The site on bacterial archease poses an awkward chemical problem: an exposed strand edge offers backbone hydrogen bonds, but the surrounding surface mixes glutamates and arginines with a few hydrophobic side chains. Everything said here about binding was inferred from computed structures, and neither structures nor outcomes were measured.

Target sequence: MAGSFELIDHTGDVGLQVRADTLEELFETAARGLFSLMLEDPDTVRPIRRREVVVRAADLEELLVSWLSELNFLFSTEGVLFARFKVHGVETNGKAILKAQVAGEPYDPERHELRLEIKAVTFHKLFVGKTDDHWEARVIFDI

Starting minibinder, 82 residues: RTVVRIRFQRDGSELHVQIRLELPDDDDDDVILYEIESLRFPATTSRERILARVAELIEEDYGLSDDDIELIFFDLSSSSSR

The predicted pose of the binder on its target:
């Protein structure tokens, strides 16, 4: 399995713990986790419209927040849900740069059942780092 | 014109500013390209100084001037809750 996530739900914190073999997979998995929190069944979202996304930040932690924040922002302001996340590359030479294609469709309340609305992706206890043979990340959401 | 969305998110002594540019994708007319720039400032930095830095970045990295863009602002007040 390329990447996995576990929900964080203790002491009032809601978030994701993410693990993957590569940075690209880490960011893909984090996005899958975000939508798994937002939706009762993420598989109801059809990947019929594509968007190209390039994110630039000072470091990997800020990059993760910016990546997830954009996906959440597209839902909260434009009503678009995503189902497929293909991260083509994550560069860390100087600035951190992520390039990805995401695919989804407009939110349809007759087909998509929301579980949780996320107010913000926070910097609380934020972590991105390599441990042994894999990457790990932690991100906490404001609900 | 290029739509530029600017979001502010405070985190303690820091202010995070996320800028989104919506650009046409030269390879596929059906695909929207989002370019996201994330900047970090001390929370005491004036709005005027932040916007000057943003304008400089947009011109330097994207070749766009004030005549090329339409600015839209967002303030994420919930980000102050931790």
């Amino acid at each position: 399995m390329a990447g996995s996530f576990e929900l964080i739900d203790h002491t009032g914190d809601v978030g994701l713990q993410v693990r993957a073999d590569t940075l690209e997979e880490l960011f893909e998995t984090a996005a899958r986790g975000l939508f798994s929190l937002m939706l009762e069944d993420p598989d109801t979202v059809r990947p019929i419209r594509r968007r190209e996304v390039v994110v630039r930040a000072a470091d990997l932690e800020e990059l993760l927040v910016s990546w997830l924040s954009e996906l959440n922002f597209l839902f909260s302001t434009e009503g678009v849900l995503f189902a497929r996340f293909k991260v083509h590359g994550v560069e860390t030479n100087g600035k951190a740069i992520l390039k990805a294609q995401v695919a989804g469709e407009p939110y349809d309340p007759e087909r998509h059942e929301l579980r949780l609305e996320i107010k913000a992706v926070t910097f609380h206890k934020l972590f991105v780092g390599k441990t042994d043979d894999h990457w790990e990340a932690r991100v906490i959401f404001d609900i | 014109r290029t739509v530029v969305r600017i979001r502010f998110q405070r985190d303690g002594s820091e202010l995070h500013v996320q800028i989104r540019l919506e650009l046409p994708d030269d390879d596929d007319d059906d695909v929207i390209l989002y370019e996201i720039e994330s900047l970090r400032f001390p929370a005491t930095t004036s709005r005027e100084r932040i916007l000057a830095r943003v304008a400089e970045l947009i011109e330097e990295d994207y070749g766009l001037s004030d005549d090329d863009i339409e600015l839209i602002f967002f303030d994420l007040s919930s980000s102050s809750s931790r």

In the starting model, binder strand 3 paired with that edge, with I32, Y34, I36 and S38 bonding to the backbone of target E52, V54 and R56. Strands 1 and 2 reached target S66, S69, E70, F73 and E78, all helical, and loop residue F123. Each round mutated the incumbent, meaning the best design so far.

## Round 1: H16R, R20L, L33H

Predicted binding placed H16R with R20L and L33H far below the starting design. H16 had rested on target F123, L33 on target E52, and R20 had formed salt bridges with target E70 and E78. Leucine cannot replace those bridges, but no reliable pose emerged to show which mutation mattered.

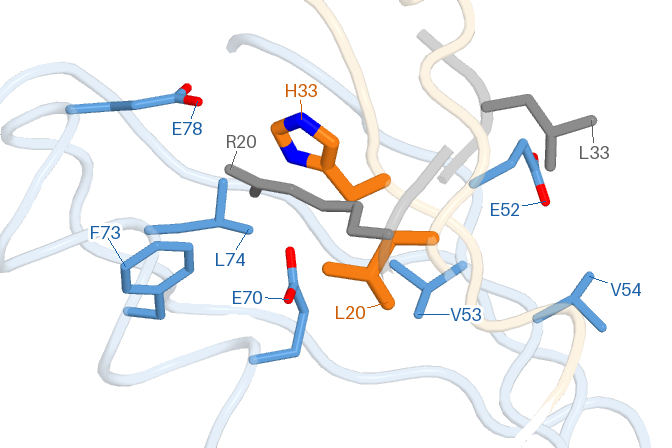
R20L and L33H overlaid on the earlier pose near target E52, E70 and E78, with old side chains gray, new ones orange and target residues blue. In every panel, a dashed line is a polar contact in that particular model; some don't hold up in repeat predictions, and the text doesn't count them.

## Round 2: E35D, F74L

For predicted binding, E35D with F74L was detrimental. On strand 3, the shorter aspartate still paired with target R56 but no longer reached target V54, and binder E37 lost its own bridge to that arginine. Loop residue 74 touched target F73 either way.

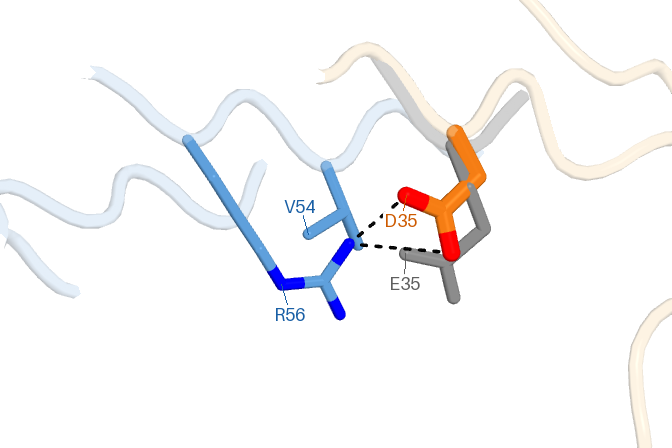
E35D beside target V54 and R56.

## Round 3: I32F, Y34F

I32F with Y34F was a predicted loss. F34 kept its packing and backbone bonds but, lacking the hydroxyl, lost the hydrogen bond to target R51. F32 gave up both packing against target R51 and the backbone bond to target E52, suggesting a frayed end to the pairing.

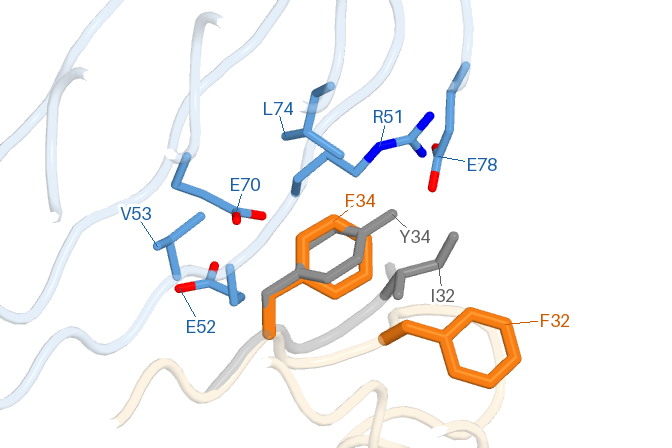
I32F and Y34F near target R51, E52 and L74.

## Round 4: Q9R, R20H, L33F

With Q9R, R20H and L33F, binding was expected to be far poorer. On strand 1, R9 stayed against target F123 but lost glutamine's hydrogen bond to the target V121 backbone. H20 replaced two salt bridges with a hydrogen bond to target E70, while F33 still leaned on target E52.

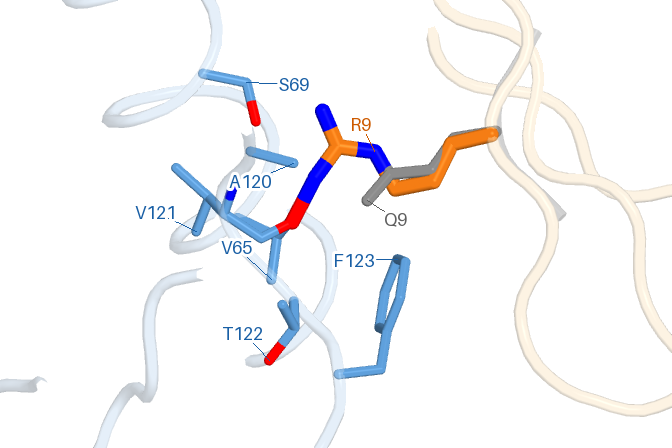
Q9R beside target V121 and F123.

## Round 5: V31I, I32P, Y34P

Modelling put V31I with I32P and Y34P far below the incumbent. Positions 32 and 34 lost their backbone bonds to target E52 and V54, and loop residue I31 only grazed the target. Proline has no amide hydrogen and fits strands poorly, which probably explains the damage.

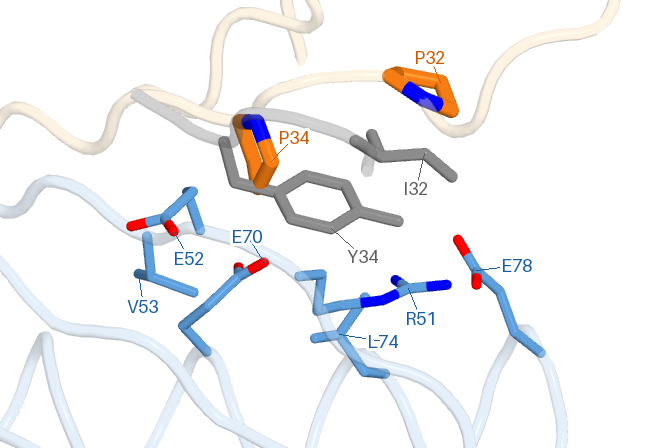
I32P and Y34P opposite target R51, E52 and V53.

## Round 6: D30S, I32T, R40A

In predicted binding, D30S with I32T and R40A was roughly neutral and was not kept. D30 had hardly met the target. T32 stopped packing against target R51 but preserved its backbone bond, and A40 dropped the salt bridges to target D59 and E62. Those side-chain contacts seemed dispensable.

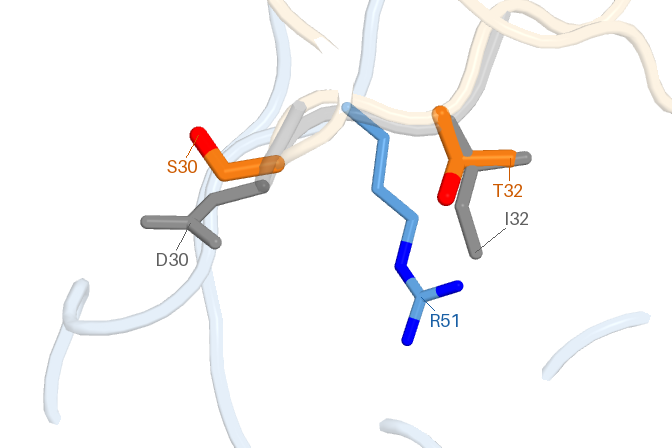
D30S and I32T near target R51.

## Round 7: R20Y, I32W, Y34I

R20Y with I32W and Y34I was a large predicted loss. The mutations removed the charge facing target E70 and E78, and added bulk and deleted a hydroxyl beside target R51. Without a trustworthy pose, the new contacts were unknown.

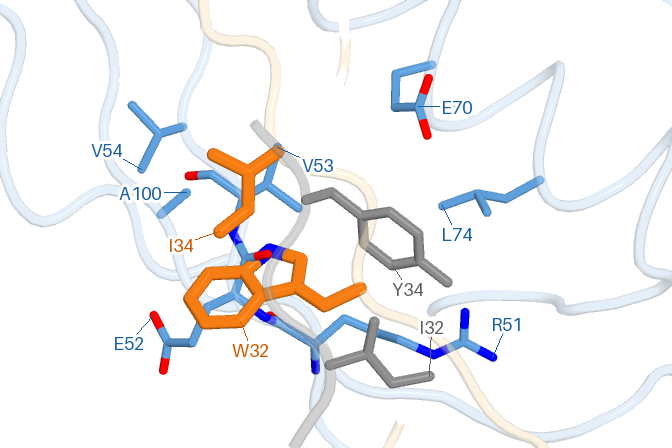
I32W and Y34I overlaid on the earlier pose near target R51, V53 and L74.

## Round 8: Q9E, Y34L

Given Q9E and Y34L, modelled binding was much poorer. E9 lost the bond to the target V121 backbone, plausibly because a carboxylate cannot donate hydrogen bonds. L34 maintained the pairing and still touched target V53 and L74, but let go of target R51.

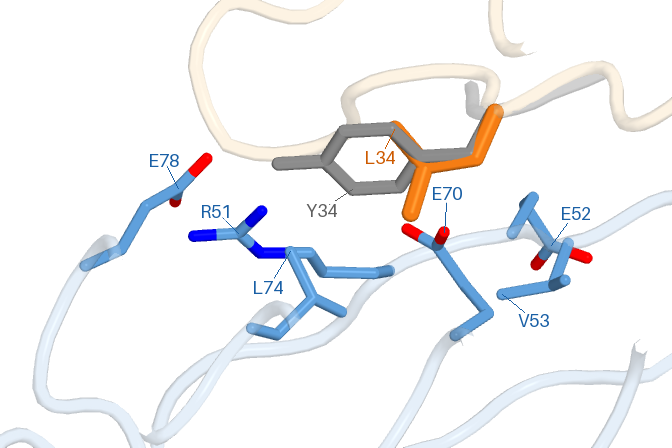
Y34L among target R51, V53 and L74.

## Round 9: R20K, Y34K, I36V

The prediction ranked R20K with Y34K and I36V far below the incumbent. Lysine at 34 would bring positive charge toward target R51, and valine would trim the side chain facing target V55 and E70. Repulsion is only a guess, since no dependable pose was found.

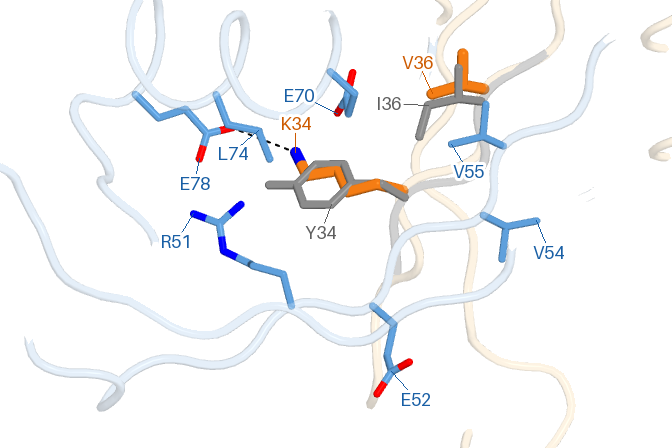
Y34K and I36V with target R51, V55 and E70.

## Round 10: H16A, E22N

As far as computed binding went, H16A with E22N was neutral, so the incumbent stayed. On strand 2, A16 still touched target F123, and N22 turned a like-charge encounter with target E78 into a hydrogen bond. Binder R40 meanwhile lost its bridge to target D59.

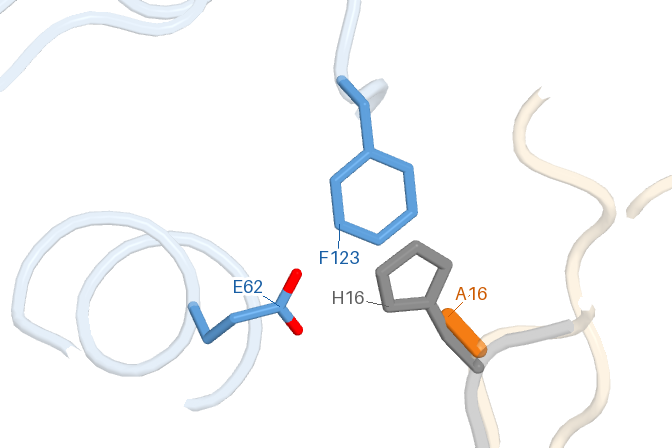
H16A near target E62 and F123.

## Round 11: L33V, I36V, S38M

L33V with I36V and S38M was a heavy loss for predicted binding. V33 only brushed target E52, and V36 stayed paired but left target E70. M38 lost serine's backbone bond to target R56 and its hydrogen bond to target S66, so methionine was perhaps too long for that spot.

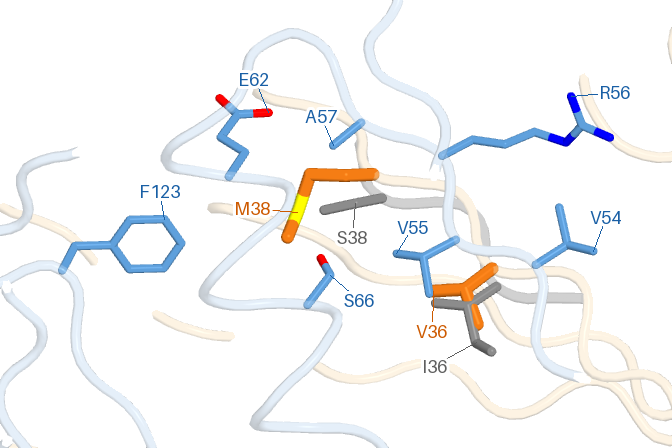
I36V and S38M near target V55, R56 and S66.

## Round 12: Q9L, Y62R

With Q9L and Y62R, binding was expected to be far weaker. Leucine's side chain could not hydrogen bond to target V121. On the binder helix, R62 replaced a hydrogen bond to target R56 with a like charge, and binder E37 lost its bridge there too.

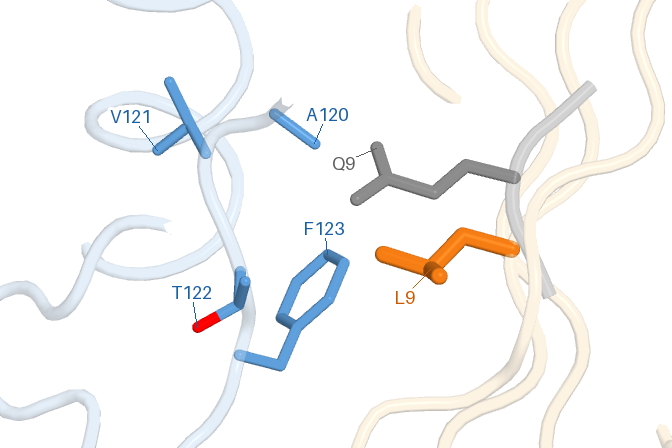
Q9L beside target V121 and F123.

## Round 13: Y34S, I36V

Predicted binding placed Y34S with I36V far above the incumbent, and both were carried forward. S34 gave up target L74 but kept the backbone pairing and the hydrogen bond to target R51, and added one to target E70. V36 retained isoleucine's contacts, including target V55 and E70.

Elsewhere, binder R7 gained a hydrogen bond to target S69, while binder R20 lost its bridge to target E78. Smaller side chains may have let the sheet settle differently against the target helix, with the hydroxyl serving two charged partners. Neither mutation was tested alone, and I36V had also appeared in two heavy losses.

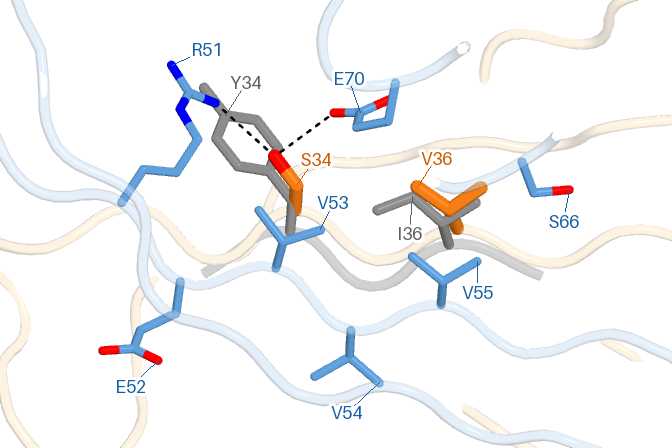
Y34S and I36V against target R51, V53, V55 and E70.

## Round 14: R7Y, Q9W, E35V

For modelled binding, R7Y with Q9W and E35V was strongly detrimental relative to the new incumbent. Y7 traded the hydrogen bond to target S69 for packing against target F73. W9 lost both target V121 and F123, and V35 forfeited the bridge to target R56. Hydrophobic bulk apparently could not replace these polar contacts.

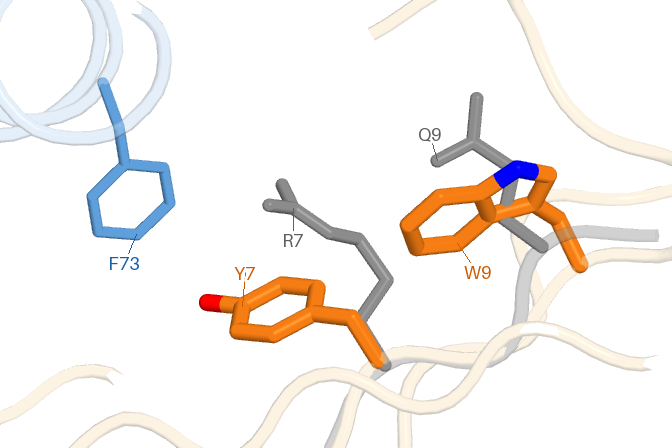
R7Y and Q9W with target F73, the old binder overlaid on the new pose.

## Round 15: L33I, E37F

L33I with E37F was predicted to be binding-neutral and was not adopted. I33 kept target E52 but lost target V53. F37 still lay against target R56, without glutamate's bridges to target R56 and K95, hinting that packing could suffice there.

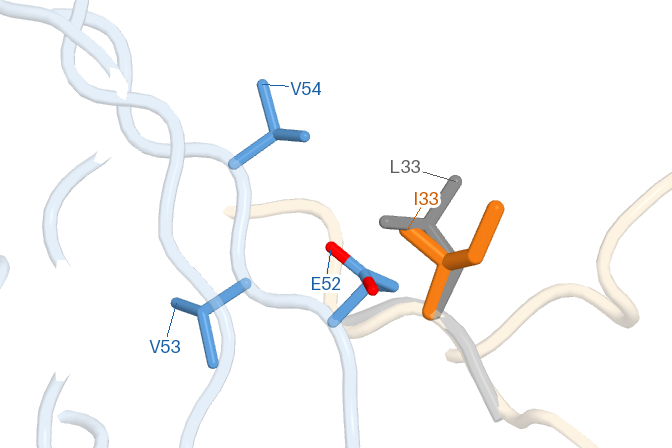
L33I beside target E52, V53 and V54.

## Round 16: H16Y, L33V, D61R

With H16Y, L33V and D61R, binding was expected to be better, and all three were kept. Y16 packed against target E62 and F123, though without histidine's hydrogen bond to the glutamate. V33 held target E52 but not V53, and binder E35 regained target V54. On the binder helix, R61 packed against target R56 while bringing like charge near it and target K95. These mixed changes do not clearly explain the gain.

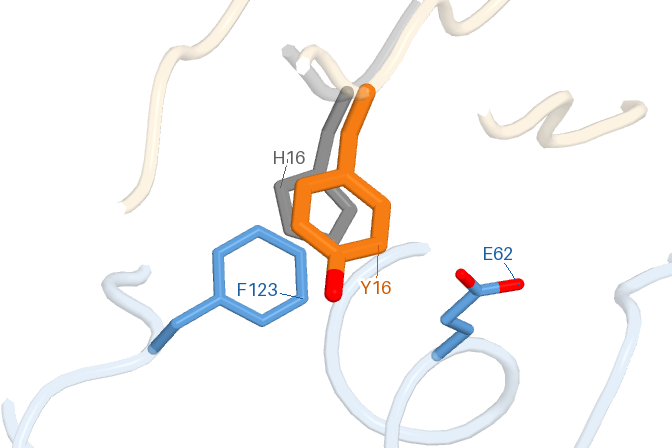
H16Y near target E62 and F123.

## What this target wants

The best design overall carried H16Y, L33V, Y34S, I36V and D61R, with a confidently modelled interface and far better predicted binding than the start.

Final sequence: RTVVRIRFQRDGSELYVQIRLELPDDDDDDVIVSEVESLRFPATTSRERILARVAELIEERYGLSDDDIELIFFDLSSSSSR

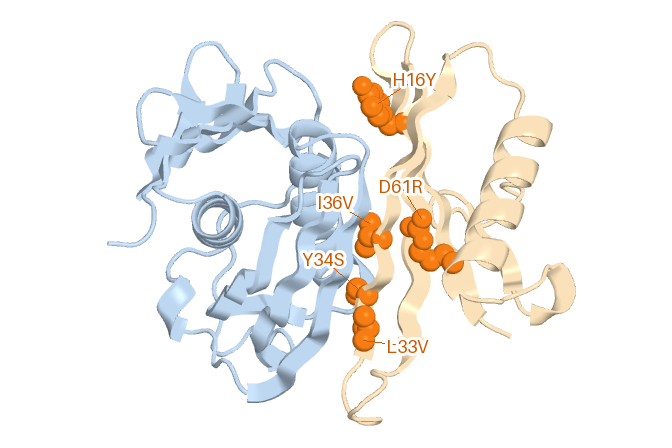
The final complex, with the target pale blue, the binder pale orange and side chains that differ from the start as orange spheres.

The predictions favored unbroken backbone pairing from binder positions 32, 34, 36 and 38 to target E52, V54 and R56. The preferred side chains were a small hydroxyl at 34, between target R51 and E70, together with valine at 36 and serine at 38. Around that strand, the best designs kept glutamine at 9 for the target V121 backbone, arginines at 7 and 20 for target S69 and E70, an aromatic at 16 for target F123, and glutamate at 35 for target R56. Binder charges at 37 and 40 looked more negotiable.

Because mutations always came in groups, individual preferences remain inferences. With that caveat, the predictions disfavored proline in the pairing strand, bulky residues at 32 or 38, removing the hydroxyl at 34, and replacing binder Q9, R20 or E35.